Biochemist: Which surface does this 84-residue minibinder cover on its target, a Saccharomonospora protein of the peptidase inhibitor I36 family?

The target: MRVAKRLSMAMVPVLAVLLGTGTSAAHADTDGQEAPQPRSSAAIQQEVLRSGTNFGTVTVGRGFDRCPSGYLCLFTDRRGGGHMAYFKWASPNLTHQNINNRTSSHWNRTHYNFRSYMRTHYTGESMLLPPGANGLDLNWGSYEDMISSVRSVRPRRDAHEQQ

The starting binder: MSESDFEDEDDMDEVTRRMNEYFEENGYPITAYWFWGEDEDGEDAYLFAFTDKDGNVLFEISSNDVDSYEEALEVAKELYEELQ

Co-folded model of the target and the binder:
């Protein structure tokens, strides 16, 4: 019998999108330079999707709408502000996305439940991040800035379905 | 009631723990973890990812492609050796 093996070389993590005002500003040389203009959320989403990576970071723009469909997104500020880290499946250590213990809001735009963990490598207390139609702030001070690893998990133990 | 090593999260936690114990004891510089996702055939499954010491994913194994912990471990060793 042939066993169908799924052997894939996962891509090395792609570098974060570092499009900021620093590149255009000869820095501090211009007063009145417009506030850092967030690139449109659609452009940010397209750039992430074009990269084809399983995870990474975006340091430009603002708001939950930066999160592409098919990704879990974690944000360093409430209401989808600040740094955005994005994940297709998992990260064992959120320092790799520069967001360890820095998450204040999230949006799960996948069809999978994700579980977030207070320690690296999927240990410690955990919290489910279910798929949602919109982004959500984390609990005010209870889980904010505490997430250290995440992964997608099987949807079991649905409280209203025991079948 | 299940005969598979890969039936639920507790099974997956145990399998990955055993793999990582083996890797540490035998000098393999890789770490396994699991997630639930889509395999190459488009079916949802538990998947194993294997990382280097820096957290880069080197390869993945679908639980649909192996029948036991022992087979998954042997496939992982083979894939790692192919990268050398």
């Amino acid at each position: 019998m042939r066993v169908a093996k799924r052997l894939s070389m996962a891509m090395v993590p792609v570098l974060a999108v570092l499009l900021g005002t620093g590149t255009s500003a000869a820095h501090a040389d211009t007063d009145g330079q417009e506030a850092p203009q967030p690139r449109s959320s659609a452009a940010i989403q397209q750039e992430v999707l074009r990269s084809g990576t399983n995870f990474g970071t975006v340091t430009v723009g603002r708001g939950f709408d930066r999160c592409p469909s098919g990704y879990l997104c974690l944000f360093t500020d409430r209401r989808g502000g600040g740094h955005m880290a994005y994940f297709k499946w998992a990260s064992p250590n959120l320092t790799h996305q520069n967001i360890n213990n820095r998450t204040s809001s999230h949006w799960n735009r996948t069809h999978y439940n994700f579980r977030s963990y207070m320690r690296t490598h999927y240990t410690g207390e955990s919290m489910l991040l279910p798929p949602g139609a919109n982004g959500l702030d984390l609990n005010w001070g209870s889980y904010e800035d505490m997430i250290s690893s995440v992964r997608s998990v099987r949807p079991r133990r649905d409280a209203h379905e025991q079948q | 009631m299940s005969e598979s090593d890969f039936e639920d999260e507790d099974d997956m936690d145990e399998v990955t723990r055993r793999m990582n114990e083996y890797f540490e004891e035998n000098g393999y510089p890789i770490t396994a973890y699991w997630f639930w996702g889509e395999d190459e055939d488009g079916e949802d499954a538990y998947l194993f990812a294997f990382t280097d010491k820096d957290g880069n994913v080197l390869f993945e194994i679908s639980s649909n492609d192996v029948d036991s912990y022992e087979e998954a471990l042997e496939v992982a060793k083979e894939l790692y050796e192919e990268l050398q």

Structural biologist: It lies along the target's Arg151 and Ser152 strand and the following loop, and reaches an aromatic patch around Trp89, Tyr112 and Tyr122. Nothing here has been made or tested; structures and binding effects alike are predictions.

Biochemist: Should I worry about the binder mutations Glu38Lys, Glu40Ser and Val75Ala?

Structural biologist: No, predicted binding is about the same, and the parent sequence stays. On the first strand, Glu38 rests against the target's Trp89, which Lys38 only grazes. Loop position 40 and helix position 75 have no steady contact either way.

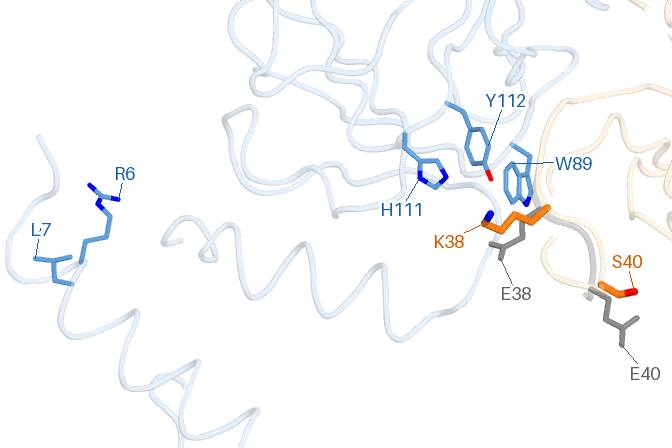
Glu38Lys and Glu40Ser near the target's Arg6, Trp89 and Tyr112, with old side chains gray, new ones orange and target residues blue. Each close-up shows one of several predicted models, with close polar atoms joined by dashes; some don't hold up in repeat predictions, and the text doesn't count them.

Biochemist: How do Glu7Tyr, Phe23Leu and Leu83Val affect binding?

Structural biologist: Predicted strength increases, so this becomes the parent sequence. Loop residue Tyr7 keeps the backbone hydrogen bond to the target's Arg154 and adds hydrogen bonds and packing with Arg157. Aromatic rings suit arginine's flat, charged end, and the helix mutations make no contact, so Tyr7 is the likeliest contributor, though the binder also shifts.

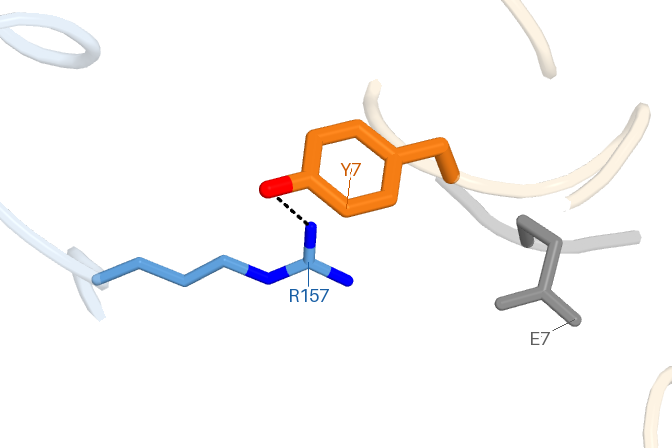
Glu7Tyr beside the target's Arg157.

Biochemist: Do Asp44Lys, Val57Ala and Glu71Lys favor binding or disfavor it?

Structural biologist: They strongly disfavor it in the model. On the second strand, Asp44 hydrogen-bonds to the target's Tyr112 and packs against it. Lysine cannot accept such a bond and merely brushes Trp89. Loop residue Ala57 picks up the target's Leu7, while helix position 71 stays clear.

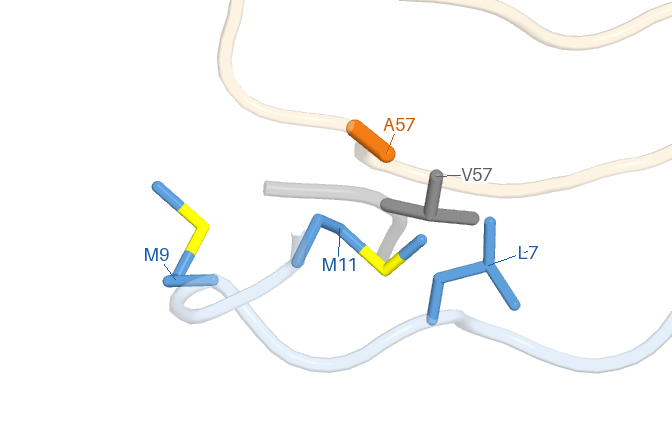
Val57Ala near the target's Leu7, Met9 and Met11.

Biochemist: Is the variant with Asp44Lys, Asn56Ile and Glu78Gln better than the parent sequence?

Structural biologist: No, it is predicted to be far poorer. Position 44 again loses the target's Tyr112, loop position 56 loses Met11, and helix position 78 touches nothing. Seeing Lys44 in both variants makes it the main suspect, without isolating it.

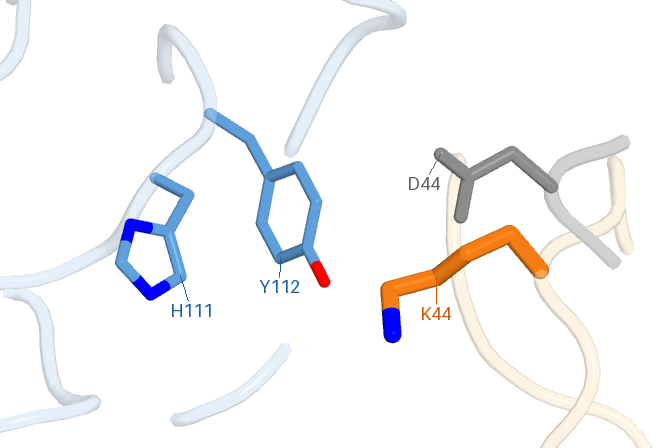
Asp44Lys near the target's His111 and Tyr112.

Biochemist: Consider Trp34Gln, Asp39Trp and Val75Gln. Do they raise, lower or preserve binding?

Structural biologist: They lower it sharply in the prediction, and no reliable placement emerges. First-strand Trp34 normally covers the target's Arg151 and Val153, while positions 39 and 75 lack steady contacts. Glutamine probably cannot replace that broad ring, although the other mutations might disturb the fold.

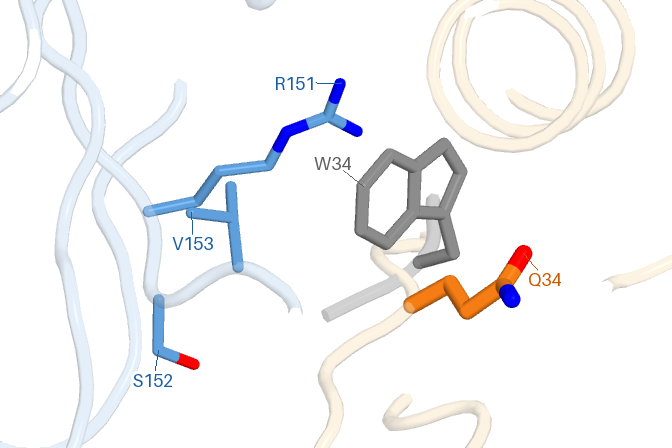
Trp34Gln beside the target's Arg151, Ser152 and Val153.

Biochemist: Are Asp13Glu, Glu40Asn and Asp44Asn any cause for concern?

Structural biologist: Yes, binding is predicted to worsen. Helix residue Glu13 keeps the salt bridge to the target's Arg151, but Asn40 loses Lys5, and Asn44 keeps its hydrogen bond to Tyr112 without the packing. Removing negative charge may matter against such a basic surface.

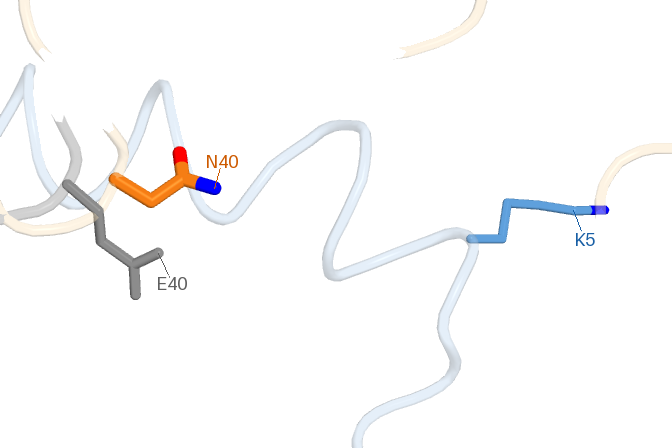
Glu40Asn near the target's Lys5.

Biochemist: What is the impact of Glu3Leu, Tyr7Glu and Val83Leu?

Structural biologist: Computed binding strength decreases. Glu7 retains the backbone bond to the target's Arg154 but loses Arg157, while positions 3 and 83 stay out of contact. That supports a role for the tyrosine, even though glutamate offers the complementary charge.

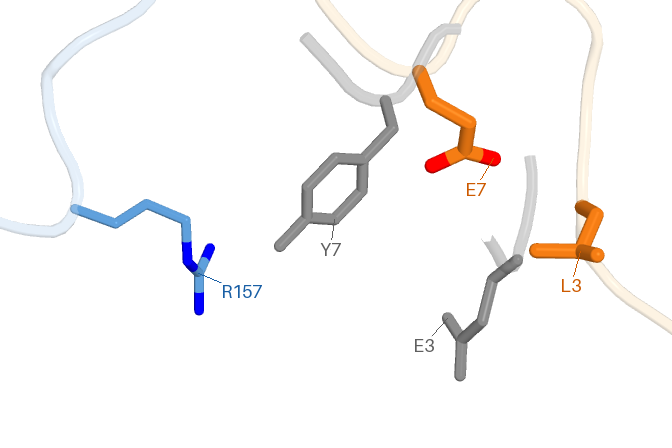
Tyr7Glu and Glu3Leu, with the target's Arg157.

Biochemist: Which way do Tyr46Phe, Glu60Lys and Asp65Gly push binding?

Structural biologist: They favor it in the model, giving a new parent sequence. Third-strand Glu60 only grazes the target's Arg6, whereas Lys60 lies against Trp89, plausibly because an indole ring welcomes a long, cationic side chain. The binder shifts, and its Tyr33 gains packing and a hydrogen bond with Trp89. Second-strand Phe46 still rests on Arg154, and loop residue Gly65 loosens contact with Val3.

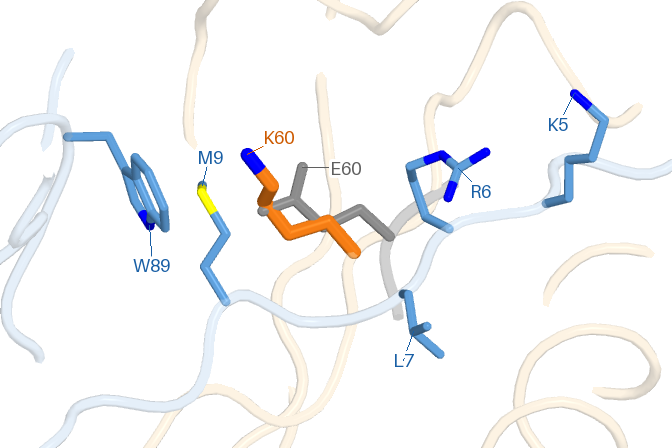
Glu60Lys near the target's Arg6, Leu7 and Trp89.

Biochemist: Do Phe6Ile, Phe46Tyr and Lys60Glu make a better binder?

Structural biologist: No, a much poorer one is predicted. Glu60 trades the target's Trp89 for Leu7, and the binder's Tyr33 loses Trp89 too. Tyr46 still meets Arg154, and loop position 6 touches nothing, so I suspect position 60 most.

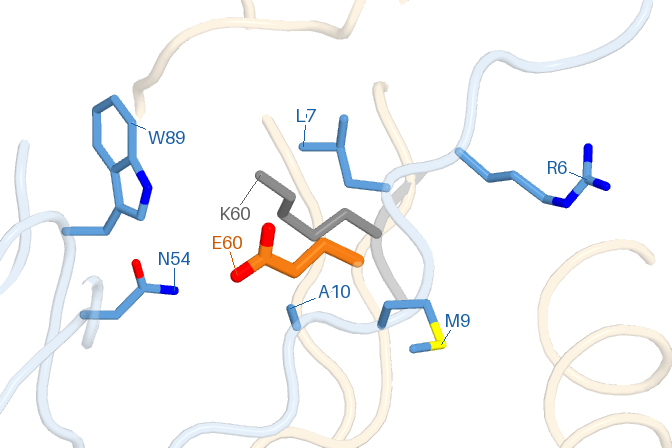
Lys60Glu near the target's Arg6, Leu7 and Trp89.

Biochemist: Take Phe59Met, Lys60Ala and Gly65Tyr. Is binding raised, lowered or preserved?

Structural biologist: It is predicted to be greatly lowered. Ala60 no longer reaches the target's Trp89, and the binder's Tyr33 again lets go of that ring, suggesting lysine supports the whole arrangement. Neither third-strand Met59 nor Tyr65 makes steady contact.

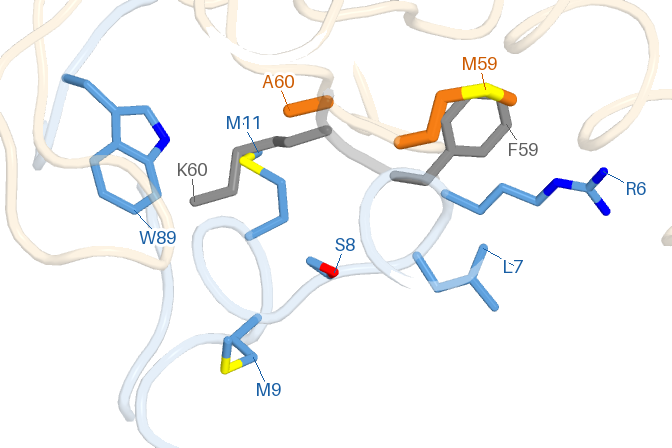
Lys60Ala and Phe59Met near the target's Leu7, Met11 and Trp89.

Biochemist: Should Asp13Glu, Trp36Tyr and Phe59Met worry me?

Structural biologist: Yes, predicted binding is far worse. First-strand Tyr36 keeps tryptophan's packing on the target's Tyr112, Val153, Arg154 and Pro155, plus the backbone bonds to Ser152. Glu13 keeps its salt bridge and position 59 stays clear. The binder's Tyr33 loses packing on Trp89, but the contacts hardly explain so large a drop.

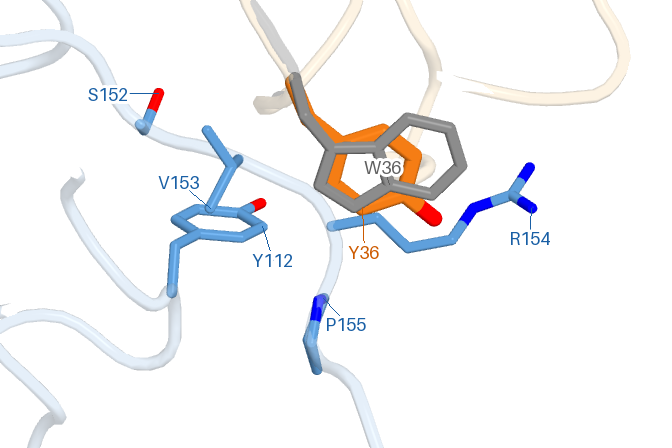
Trp36Tyr among the target's Tyr112, Val153, Arg154 and Pro155.

Biochemist: What do Phe35Tyr, Glu40Gln and Ile61Val do to binding?

Structural biologist: Its predicted strength is essentially unaffected, so the parent sequence stays. First-strand Tyr35 meets the target's Trp89 as phenylalanine does, suggesting room for a hydroxyl. Gln40 loosens contact with Arg6, and third-strand position 61 touches nothing.

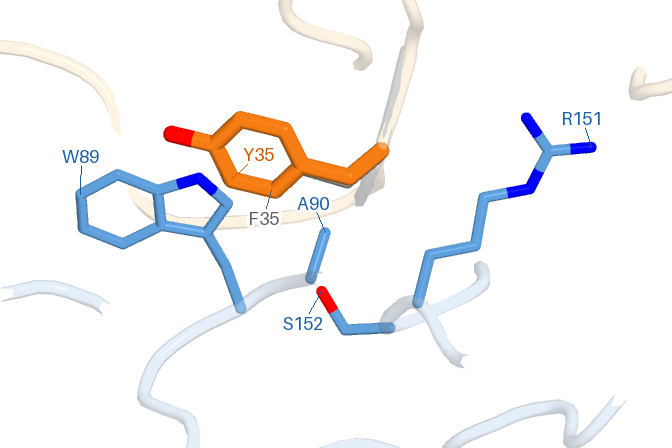
Phe35Tyr beside the target's Trp89 and Ala90.

Biochemist: Are Asp8Glu, Glu9Asp and Asp67Thr favorable or unfavorable?

Structural biologist: Strongly unfavorable, by prediction. Loop residue Glu8 gains a salt bridge to the target's Arg154, and helix position 9 remains marginal. In another loop, neutral Thr67 loses aspartate's salt bridge to Arg2, which may outweigh the gain.

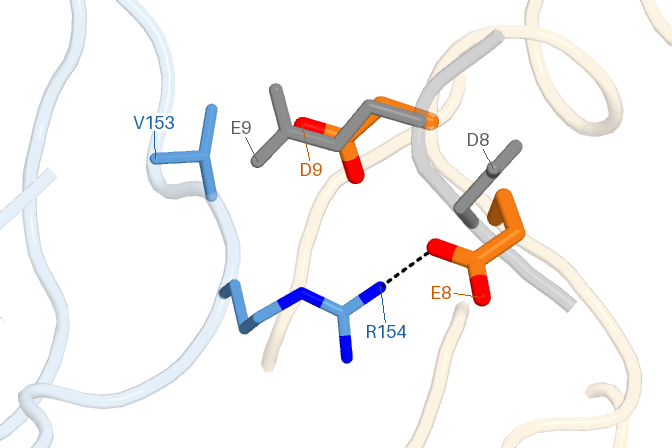
Glu9Asp and Asp8Glu near the target's Val153 and Arg154.

Biochemist: Does the variant with Glu40Ser, Asn64Gln and Leu79Phe beat the parent sequence?

Structural biologist: No, it is predicted to be poorer. Ser40 gives up packing on the target's Arg6, helix position 79 loses its faint touch there, and loop position 64 stays clear. Ser40 is tolerated in the earlier variant, where Glu40 has no contact to lose, so context may matter.

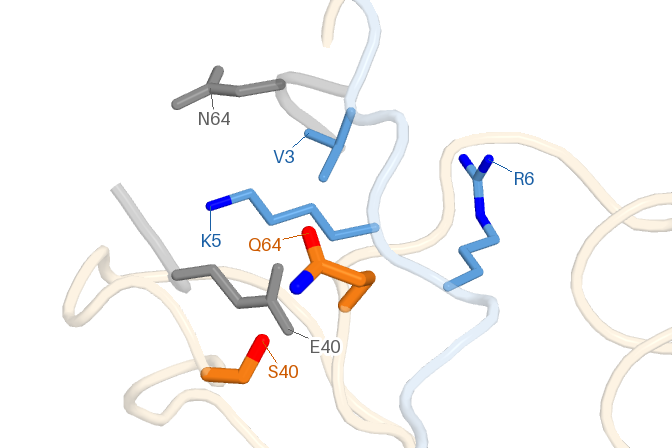
Glu40Ser and Asn64Gln near the target's Val3, Lys5 and Arg6.

Biochemist: Consider Tyr33Met, Glu40Met and Phe46Trp. Does binding rise, fall or hold?

Structural biologist: It falls steeply in the model. First-strand Tyr33 spans the target's Trp89, Ala90, Pro92 and Tyr122; methionine, lacking both ring and hydroxyl, keeps only Tyr122. That looks the likeliest cause, though Met40 also loses Arg6. Trp46 still rests on Arg154.

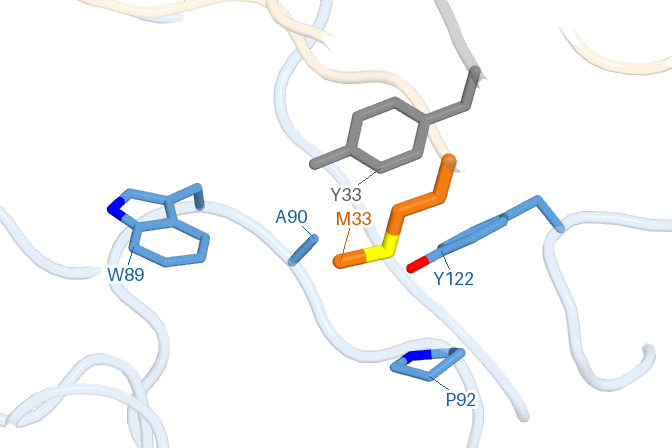
Tyr33Met near the target's Trp89, Ala90, Pro92 and Tyr122.

Biochemist: Which design comes out best overall?

Structural biologist: The one carrying Glu7Tyr, Phe23Leu, Tyr46Phe, Glu60Lys, Asp65Gly and Leu83Val. It is predicted to bind far better than the start, with a confidently modelled interface.

Its sequence: MSESDFYDEDDMDEVTRRMNEYLEENGYPITAYWFWGEDEDGEDAFLFAFTDKDGNVLFKISSNGVDSYEEALEVAKELYEEVQ

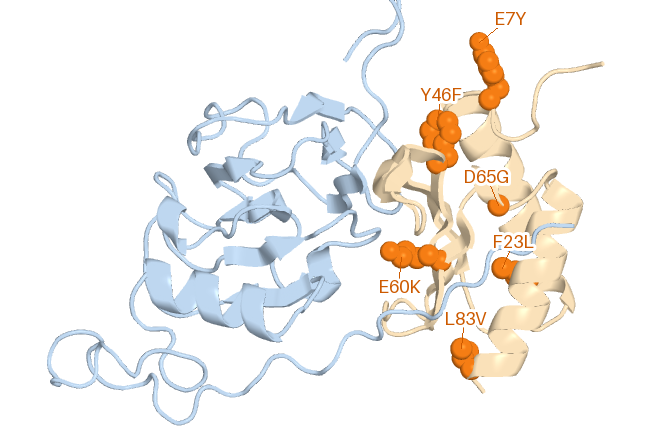
The final complex, with the target pale blue, the binder pale orange and side chains that differ from the start as orange spheres.

Biochemist: So what does this target want from a binder?

Structural biologist: The predictions favor an aromatic first strand: Tyr33 and either phenylalanine or tyrosine at 35 against the target's Trp89, Trp34 over Arg151 and Val153, and Trp36 pairing its backbone with Ser152. They also favor Tyr7 at the target's Arg157, Phe46 at Arg154, Lys60 at Trp89, Asp44 at Tyr112, and the binder's Asp13 and Asp67 facing Arg151 and Arg2.

They argue against lysine at 44, glutamate or alanine at 60, neutralizing 67, and smaller side chains at 33, 34 or 36. Since the mutations always come in groups, each preference remains an inference.